Target, the protein GrpE from a Nitrospinota bacterium: MNEDVNEYNSSDKKTEAERAGASEAAPKPGAGAEAEPSARSELEKLRHEILLQRADFINVRRRLEKQMHDEVRYASTALVRELVQVVDHLELALNHATEDDPMRKGVALVLDGMLKTLAKFEVRKTGAKGEKFDPSRHEAVSVVSDPALADDVVAEVVRPGYTFHDRLIRAAGVLVNRLPHDDPGKK

Starting design, a minibinder of 66 residues: MTKDEKILKKAARLKRMSEEMADEAEEKVKEMGGEGAEEYLREFGKKLLDLYKEFLKEFVEMRKEE

Computed backbone of the complex, before any changes:
Amino acid sequence: MNEDVNEYNSSDKKTEAERAGASEAAPKPGAGAEAEPSARSELEKLRHEILLQRADFINVRRRLEKQMHDEVRYASTALVRELVQVVDHLELALNHATEDDPMRKGVALVLDGMLKTLAKFEVRKTGAKGEKFDPSRHEAVSVVSDPALADDVVAEVVRPGYTFHDRLIRAAGVLVNRLPHDDPGKK
Amino acid sequence: MTKDEKILKKAARLKRMSEEMADEAEEKVKEMGGEGAEEYLREFGKKLLDLYKEFLKEFVEMRKEE
Repeated sequence: MNEDVNEYNSSDKKTEAERAGASEAAPKPGAGAEAEPSARSELEKLRHEILLQRADFINVRRRLEKQMHDEVRYASTALVRELVQVVDHLELALNHATEDDPMRKGVALVLDGMLKTLAKFEVRKTGAKGEKFDPSRHEAVSVVSDPALADDVVAEVVRPGYTFHDRLIRAAGVLVNRLPHDDPGKK
Repeated sequence: MTKDEKILKKAARLKRMSEEMADEAEEKVKEMGGEGAEEYLREFGKKLLDLYKEFLKEFVEMRKEE
């Protein structure tokens, strides 16, 4: 069956102007070929421009999608900072209470509940004695020299740090151990 | 009731409430997604903040009465 393949030819031939000159059976040979180097160069420029614009659009879209994801994931960061301040106040209250103070037990219960709740939502304490000092996670409050500890480690955690998901909310306030080898106290 | 019994009772209630609220929030976040879940967590966090600030305020007031 000669399928409708026939229709495609009719559109080509109608453009030969002057059907009155149709006795000229051959279409002008090379008319498209003669302009082809220049027209082909323009088409290649346009293709190149389209490809560059497509690449730019894809890169912009990827950047916006990542930005939106991060905004949703970290939207509560300011609130987490306020909650961490409440934890700090609870810890101060606990630390200033004597062991015989009956209210100490109440504060300890409240603090435990808060920390467990924060951990459930990926707010975690950071900073531990013996960790290697890391200025991206720790803030050195002072320096000590304890020969029982390794050089350049956290000797004491003065104030805990916190992370929320994979971001640092607050660096831990620490005492850094520096063993004498030059004059380490000069700064 | 004594001051000690009062504060311990308040502390136990707060701990229980916050744990129940956190369990509910965890389940809601699993059912939700995206912006709805994040808004729910913000409201949950504000409620926690208010409850714990209230406890601290009451704790400080009871210590002054000693």

The site is a largely helical surface running from Val72 to Phe121 of the target, so every residue numbered 66 or lower here belongs to the binder. Its hydrophobic side chains, including Leu79, Leu83, Val86, Leu90, Met103, Val110, Met114 and Phe121, lie among charged ones such as Glu82, Asp101 and Lys120. The binder's first helix follows the target from Pro102 to Phe121, while its second covers much of the hydrophobic surface. All structures and binding effects described here are computed, and none has been measured. Each trial is made from, and compared with, the incumbent, the best design so far.

Trial 1 combines Leu8Trp and Ala11Asn and is predicted to bind far worse than the starting design. In the first helix, Leu8 rests against target Lys105 and Ala11 against Gly106. A glycine lets a neighbouring helix approach closely, so there may be little room for asparagine, though the bulky tryptophan could also be responsible. The variant cannot be placed reliably on the target.

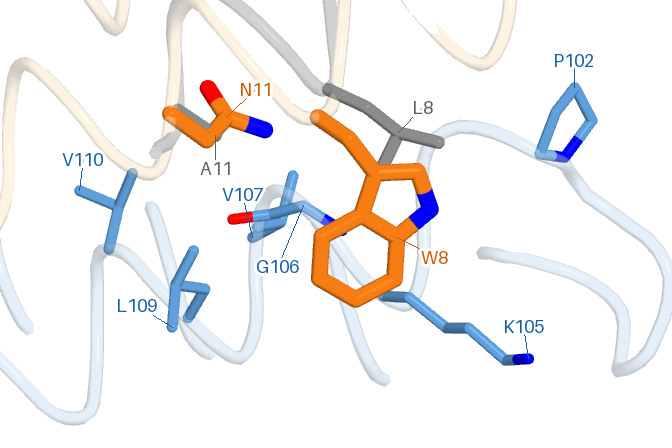
Leu8Trp and Ala11Asn near target Lys105, Gly106 and Leu109, with old side chains in gray, new ones in orange and target residues in blue. The close-ups each come from a single predicted structure, whose polar contacts are dashed; some don't hold up in repeat predictions, and the text doesn't count them.

Trial 2, Ala11Glu with Ala22Asp, gives a far poorer predicted binder. Ala11 faces target Gly106, and Ala22, further along the first helix, meets Thr117 and Lys120. No dependable complex emerges once both carry carboxylates. Larger, charged groups are probably hard to accommodate where methyl groups sat, although the two effects cannot be separated.

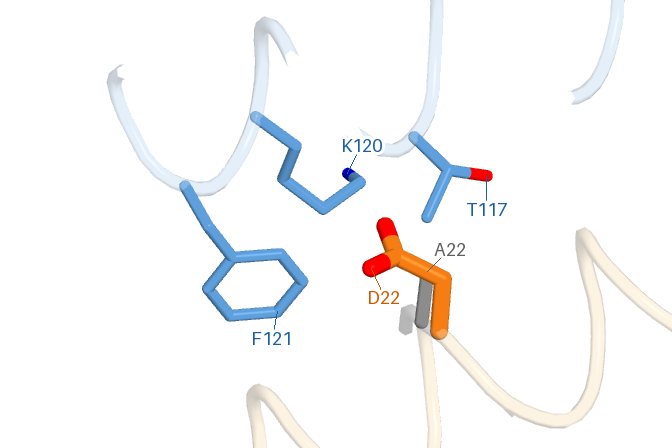
Ala22Asp, with the variant laid onto the earlier design's pose, beside target Thr117, Lys120 and Phe121.

Trial 3 introduces Lys53Arg and Phe59Tyr, and the design is predicted to bind better. Both lie in the second helix. Lys53 leans on target Val86, whereas Arg53 forms a salt bridge with Glu82. Tyr59 keeps the phenylalanine's contacts with Ala93, Met103 and Val107. The new charge pair is the more visible explanation, but neither replacement is tested alone. Both pass into the new incumbent.

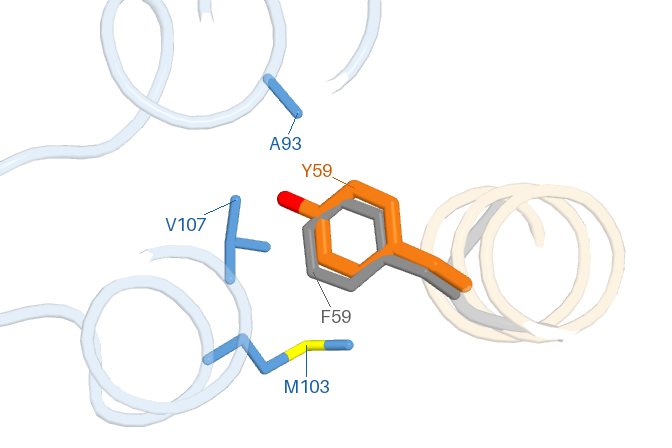
Phe59Tyr among target Ala93, Met103 and Val107.

In trial 4, Leu49Gln and Arg63Ser are together predicted to be severely damaging. Leu49 lies against target Glu82 and Leu83, while Arg63, near the end of the second helix, pairs with Asp101 and touches Met103. The variant has no well-defined binding mode, plausibly because one hydrophobic contact turns polar just as a salt bridge is removed.

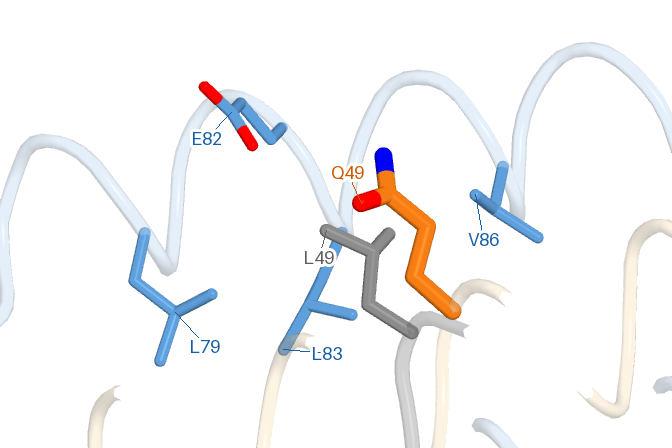
Leu49Gln beside target Leu79, Glu82, Leu83 and Val86.

Trial 5, with Leu14Phe and Leu49Val, underperforms in silico by a wide margin. Phe14 only grazes target Val110, which leucine contacts well, and the shorter Val49 keeps Leu83 but loses Glu82. Binder Ala22 gains Thr117, but Tyr52 loses Leu90 and its hydrogen bond to the Met114 backbone. Adding bulk on one helix while trimming the other may disturb how the pair sits.

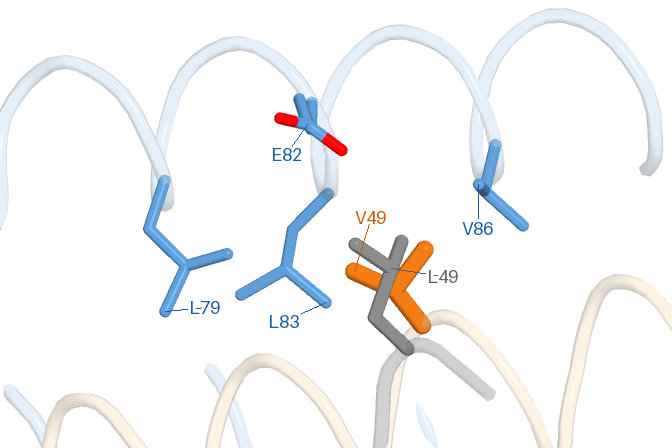
Leu49Val with target Leu79, Glu82, Leu83 and Val86.

Trial 6 pairs Glu38Asp with Arg53Glu and is predicted to bind worse. Glu38, early in the second helix, reaches target Val72 and Ala75, whereas the shorter aspartate merely brushes Ala75 and Ser76. Reversing the charge at position 53 removes the salt bridge to Glu82 and leaves a faint contact with Val86. Either loss could account for the decline.

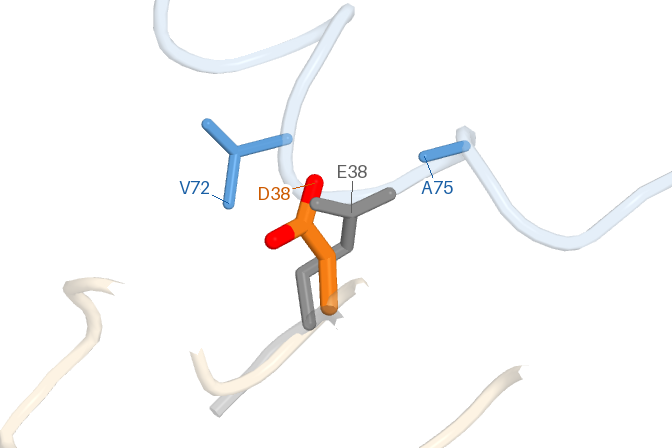
Glu38Asp next to target Val72 and Ala75.

Trial 7 makes Asp4Trp and Glu26Trp, yielding a much poorer predicted binder. Trp4 keeps target Pro102, adds Met103 and removes a negative charge near Asp101. At the other end of the first helix, Trp26 exchanges the Lys120 salt bridge for contact with Phe121. Binder Tyr52 also loses Leu90. These mixed changes do not readily explain so large a decline.

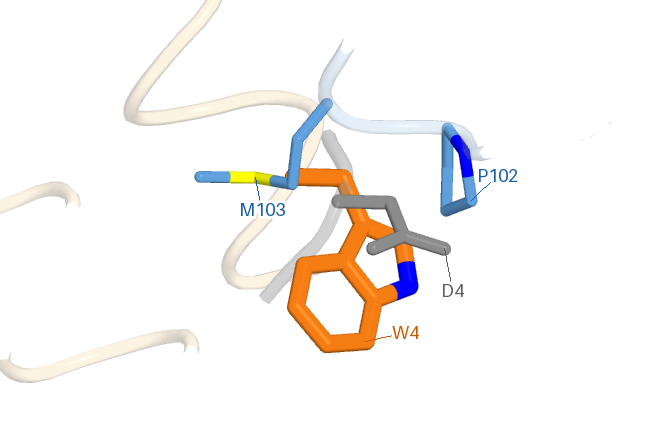
Asp4Trp beside target Pro102 and Met103.

In trial 8, the design bearing Leu41Val and Tyr52Phe is predicted to bind far worse. In the incumbent, Leu41 meets target Phe121, and Tyr52 sits among Val86, Leu90, Val110 and Met114, hydrogen bonding to the Met114 backbone. Trimming both side chains may loosen the second helix at two points, but there is no trustworthy bound structure to show how.

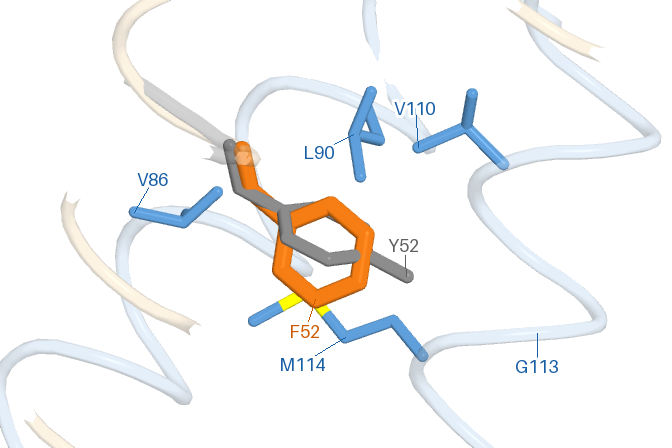
Tyr52Phe among target Val86, Leu90, Val110 and Met114.

Trial 9 repeats Tyr52Phe, now with Lys15Ser, and underperforms in silico. Phe52 retains target Val110 and Met114 but loses Val86, Leu90 and the hydrogen bond. Ser15 hardly reaches Leu109 and Gly113, which the long lysine covers. Since this variant still docks, Tyr52Phe alone seems unlikely to explain trial 8, which suggests that Leu41Val contributes there.

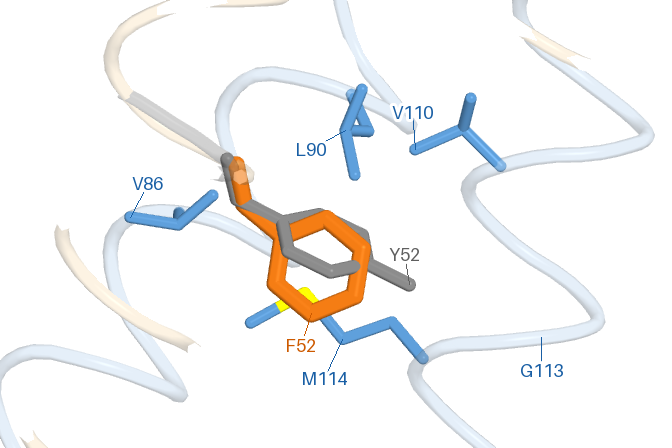
Tyr52Phe with target Val86, Leu90, Val110, Gly113 and Met114.

Trial 10 brings in Ile7Ser and Phe44His, a combination predicted to be damaging. Ser7 still touches target Met103, though with less nonpolar surface than isoleucine. His44 keeps no stable contact where phenylalanine meets Thr117 and Phe121. New hydrogen bonds appear elsewhere, to target Thr117 and Ser76, but binder Asp23 loses its salt bridge with Lys120 and Lys46 leaves Leu79. The polar gains apparently do not repay the losses.

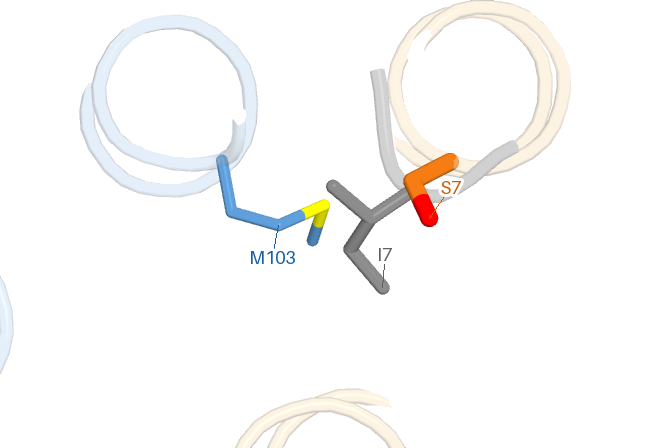
Ile7Ser next to target Met103.

Trial 11, Leu49Phe with Arg63Ser, is a far poorer predicted binder. Leucine's fit against target Glu82 and Leu83 and arginine's bridge to Asp101 are again altered together, and again no reliable complex results. Polar, smaller and larger residues at position 49 have each accompanied a steep decline, suggesting a preference for leucine's shape, although Arg63Ser could explain two of those cases.

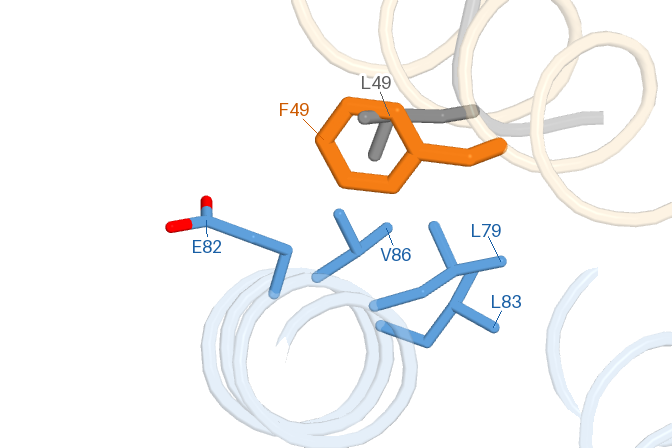
Leu49Phe near target Leu79, Glu82, Leu83 and Val86.

In trial 12, Lys15Glu and Glu26Leu are predicted to be tolerated, with essentially no change, and the incumbent stays. Glu15 keeps target Leu109 but swaps one like-charged neighbour, Lys116, for another, Asp112. Leu26 gives up the Lys120 salt bridge and touches Phe121. Binder Glu19 now pairs with Lys120, and Ser18 hydrogen bonds to Thr117. These gains may offset the losses, which include the contact of Leu41 with Phe121 and the hydrogen bond from Tyr52.

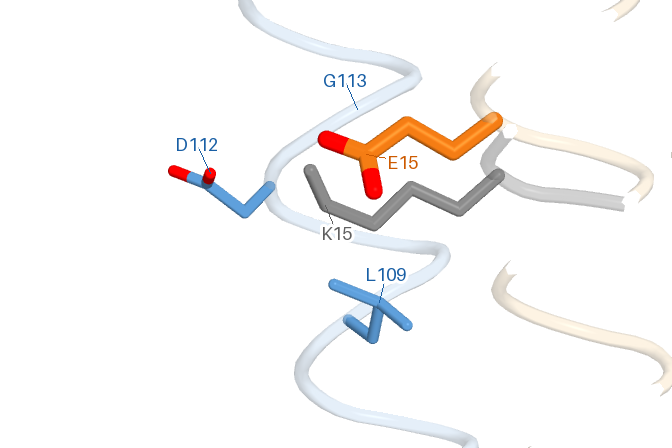
Lys15Glu beside target Leu109, Asp112 and Gly113.

Trial 13 joins Ala22Asp to Leu56Phe and is predicted to bind far worse. In the incumbent, Ala22 lies against target Lys120, and Leu56 against His89 and Leu90. The variant finds no convincing position on the target. Both designs containing Asp22 share this fate, hinting that the position needs a small, neutral residue, but crowding by Phe56 remains possible.

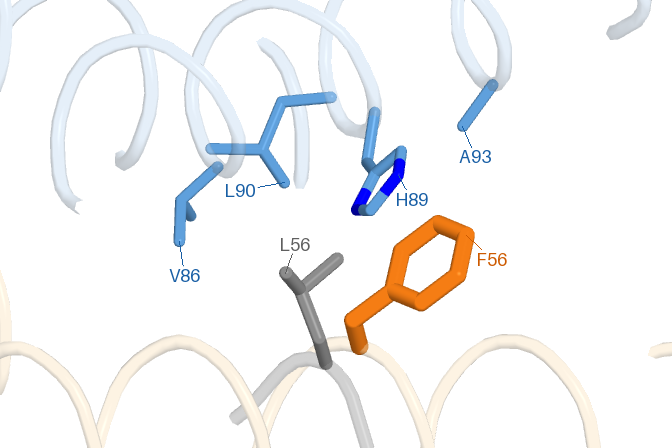
Leu56Phe among target Val86, His89, Leu90 and Ala93.

Trial 14, with Leu8Phe and Leu14Thr, outperforms the incumbent in silico. Phe8 keeps target Lys105 and extends to Leu109, while the smaller Thr14 still meets Val110. Binder Phe55 gains Val107, although Tyr52 and Leu56 lose Leu90 and the hydrogen bond to Met114 disappears. A broader ring and a slimmer neighbour may let the helices settle more favourably, and that hydrogen bond appears dispensable. Both replacements are carried forward.

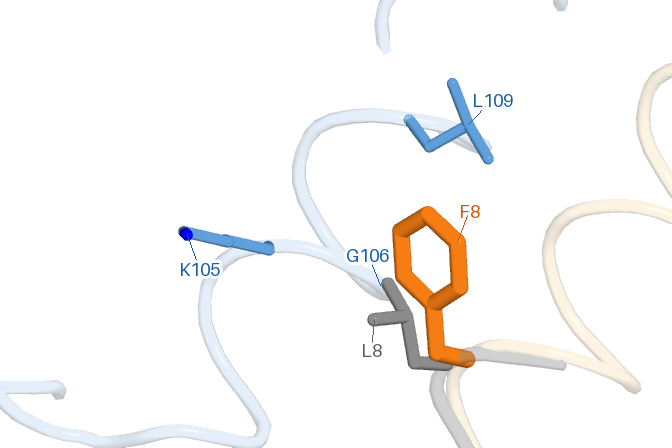
Leu8Phe beside target Lys105, Gly106 and Leu109.

Trial 15 combines Lys3Leu and Leu41Val and gives a poorer predicted binder. Leu3 reaches target Met103, where lysine has no lasting contact, but Val41 no longer reaches Phe121. In keeping with trial 8, leucine's extra length at position 41 seems to matter, and the new contact at the binder's amino terminus does not appear to compensate.

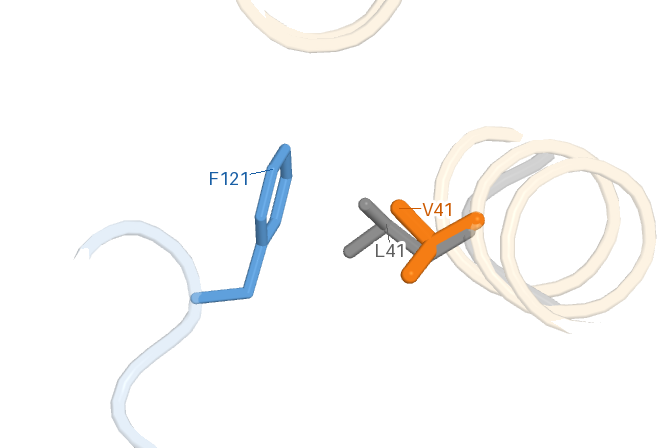
Leu41Val next to target Phe121.

In trial 16, Glu26Trp and Arg53Asn are jointly predicted to be strongly damaging. Trp26 lies against target Lys120 and Phe121 but cannot form glutamate's salt bridge, and binder Ala25 loses Phe121. Asn53 gives up Glu82 and only skims Val86. Binder Lys15 gains a bridge to Asp112 but also approaches the like-charged Lys116. Removing two charge pairs, one from each helix, is a plausible cause.

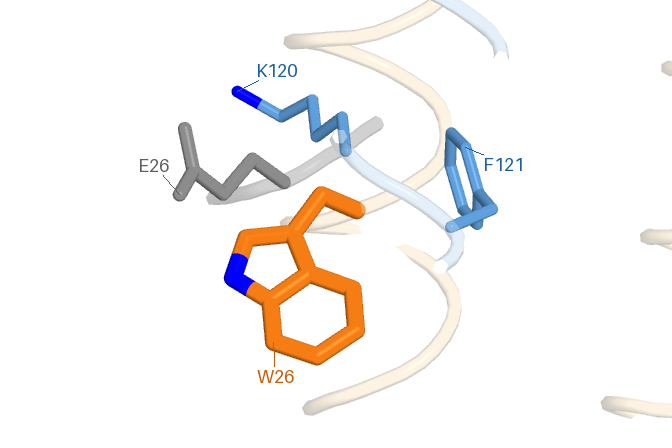
Glu26Trp with target Lys120 and Phe121.

The best design overall is that of trial 14, which carries Leu8Phe, Leu14Thr, Lys53Arg and Phe59Tyr. It is predicted to bind far better than the starting design, and its interface is modelled with confidence.

Its sequence: MTKDEKIFKKAARTKRMSEEMADEAEEKVKEMGGEGAEEYLREFGKKLLDLYREFLKEYVEMRKEE

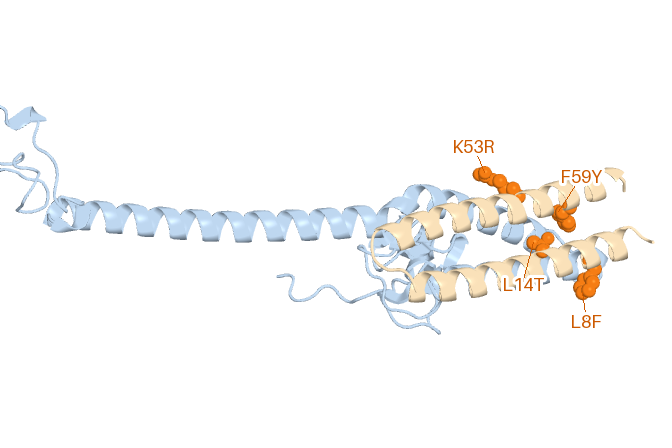
The whole final complex, with the target in pale blue, the binder in pale orange and the side chains that differ from the start as orange spheres.

Against this target, the predictions favour a closely fitted hydrophobic face bordered by complementary charges. On the binder's second helix, Leu41 and Phe44 meet target Phe121, Leu49 meets Leu83, and Leu56 meets His89, while aromatic rings at positions 52, 55 and 59 cover Leu90, Met103, Val107, Val110 and Met114. On the first helix, they favour alanine at positions 11 and 22, and phenylalanine at 8 together with threonine at 14. The preferred charges are arginines at 53 and 63, opposite target Glu82 and Asp101, and acidic residues such as Asp23 and Glu26 within reach of Lys120.

Because replacements come in pairs, each single-position preference is an inference. With that caution, the predictions disfavour larger polar or charged groups at 11 and 22, a shorter or more polar side chain at 41 or 44, departures from leucine at 49, tryptophan at 26, and the removal of a salt bridge that leaves its target charge without a new partner.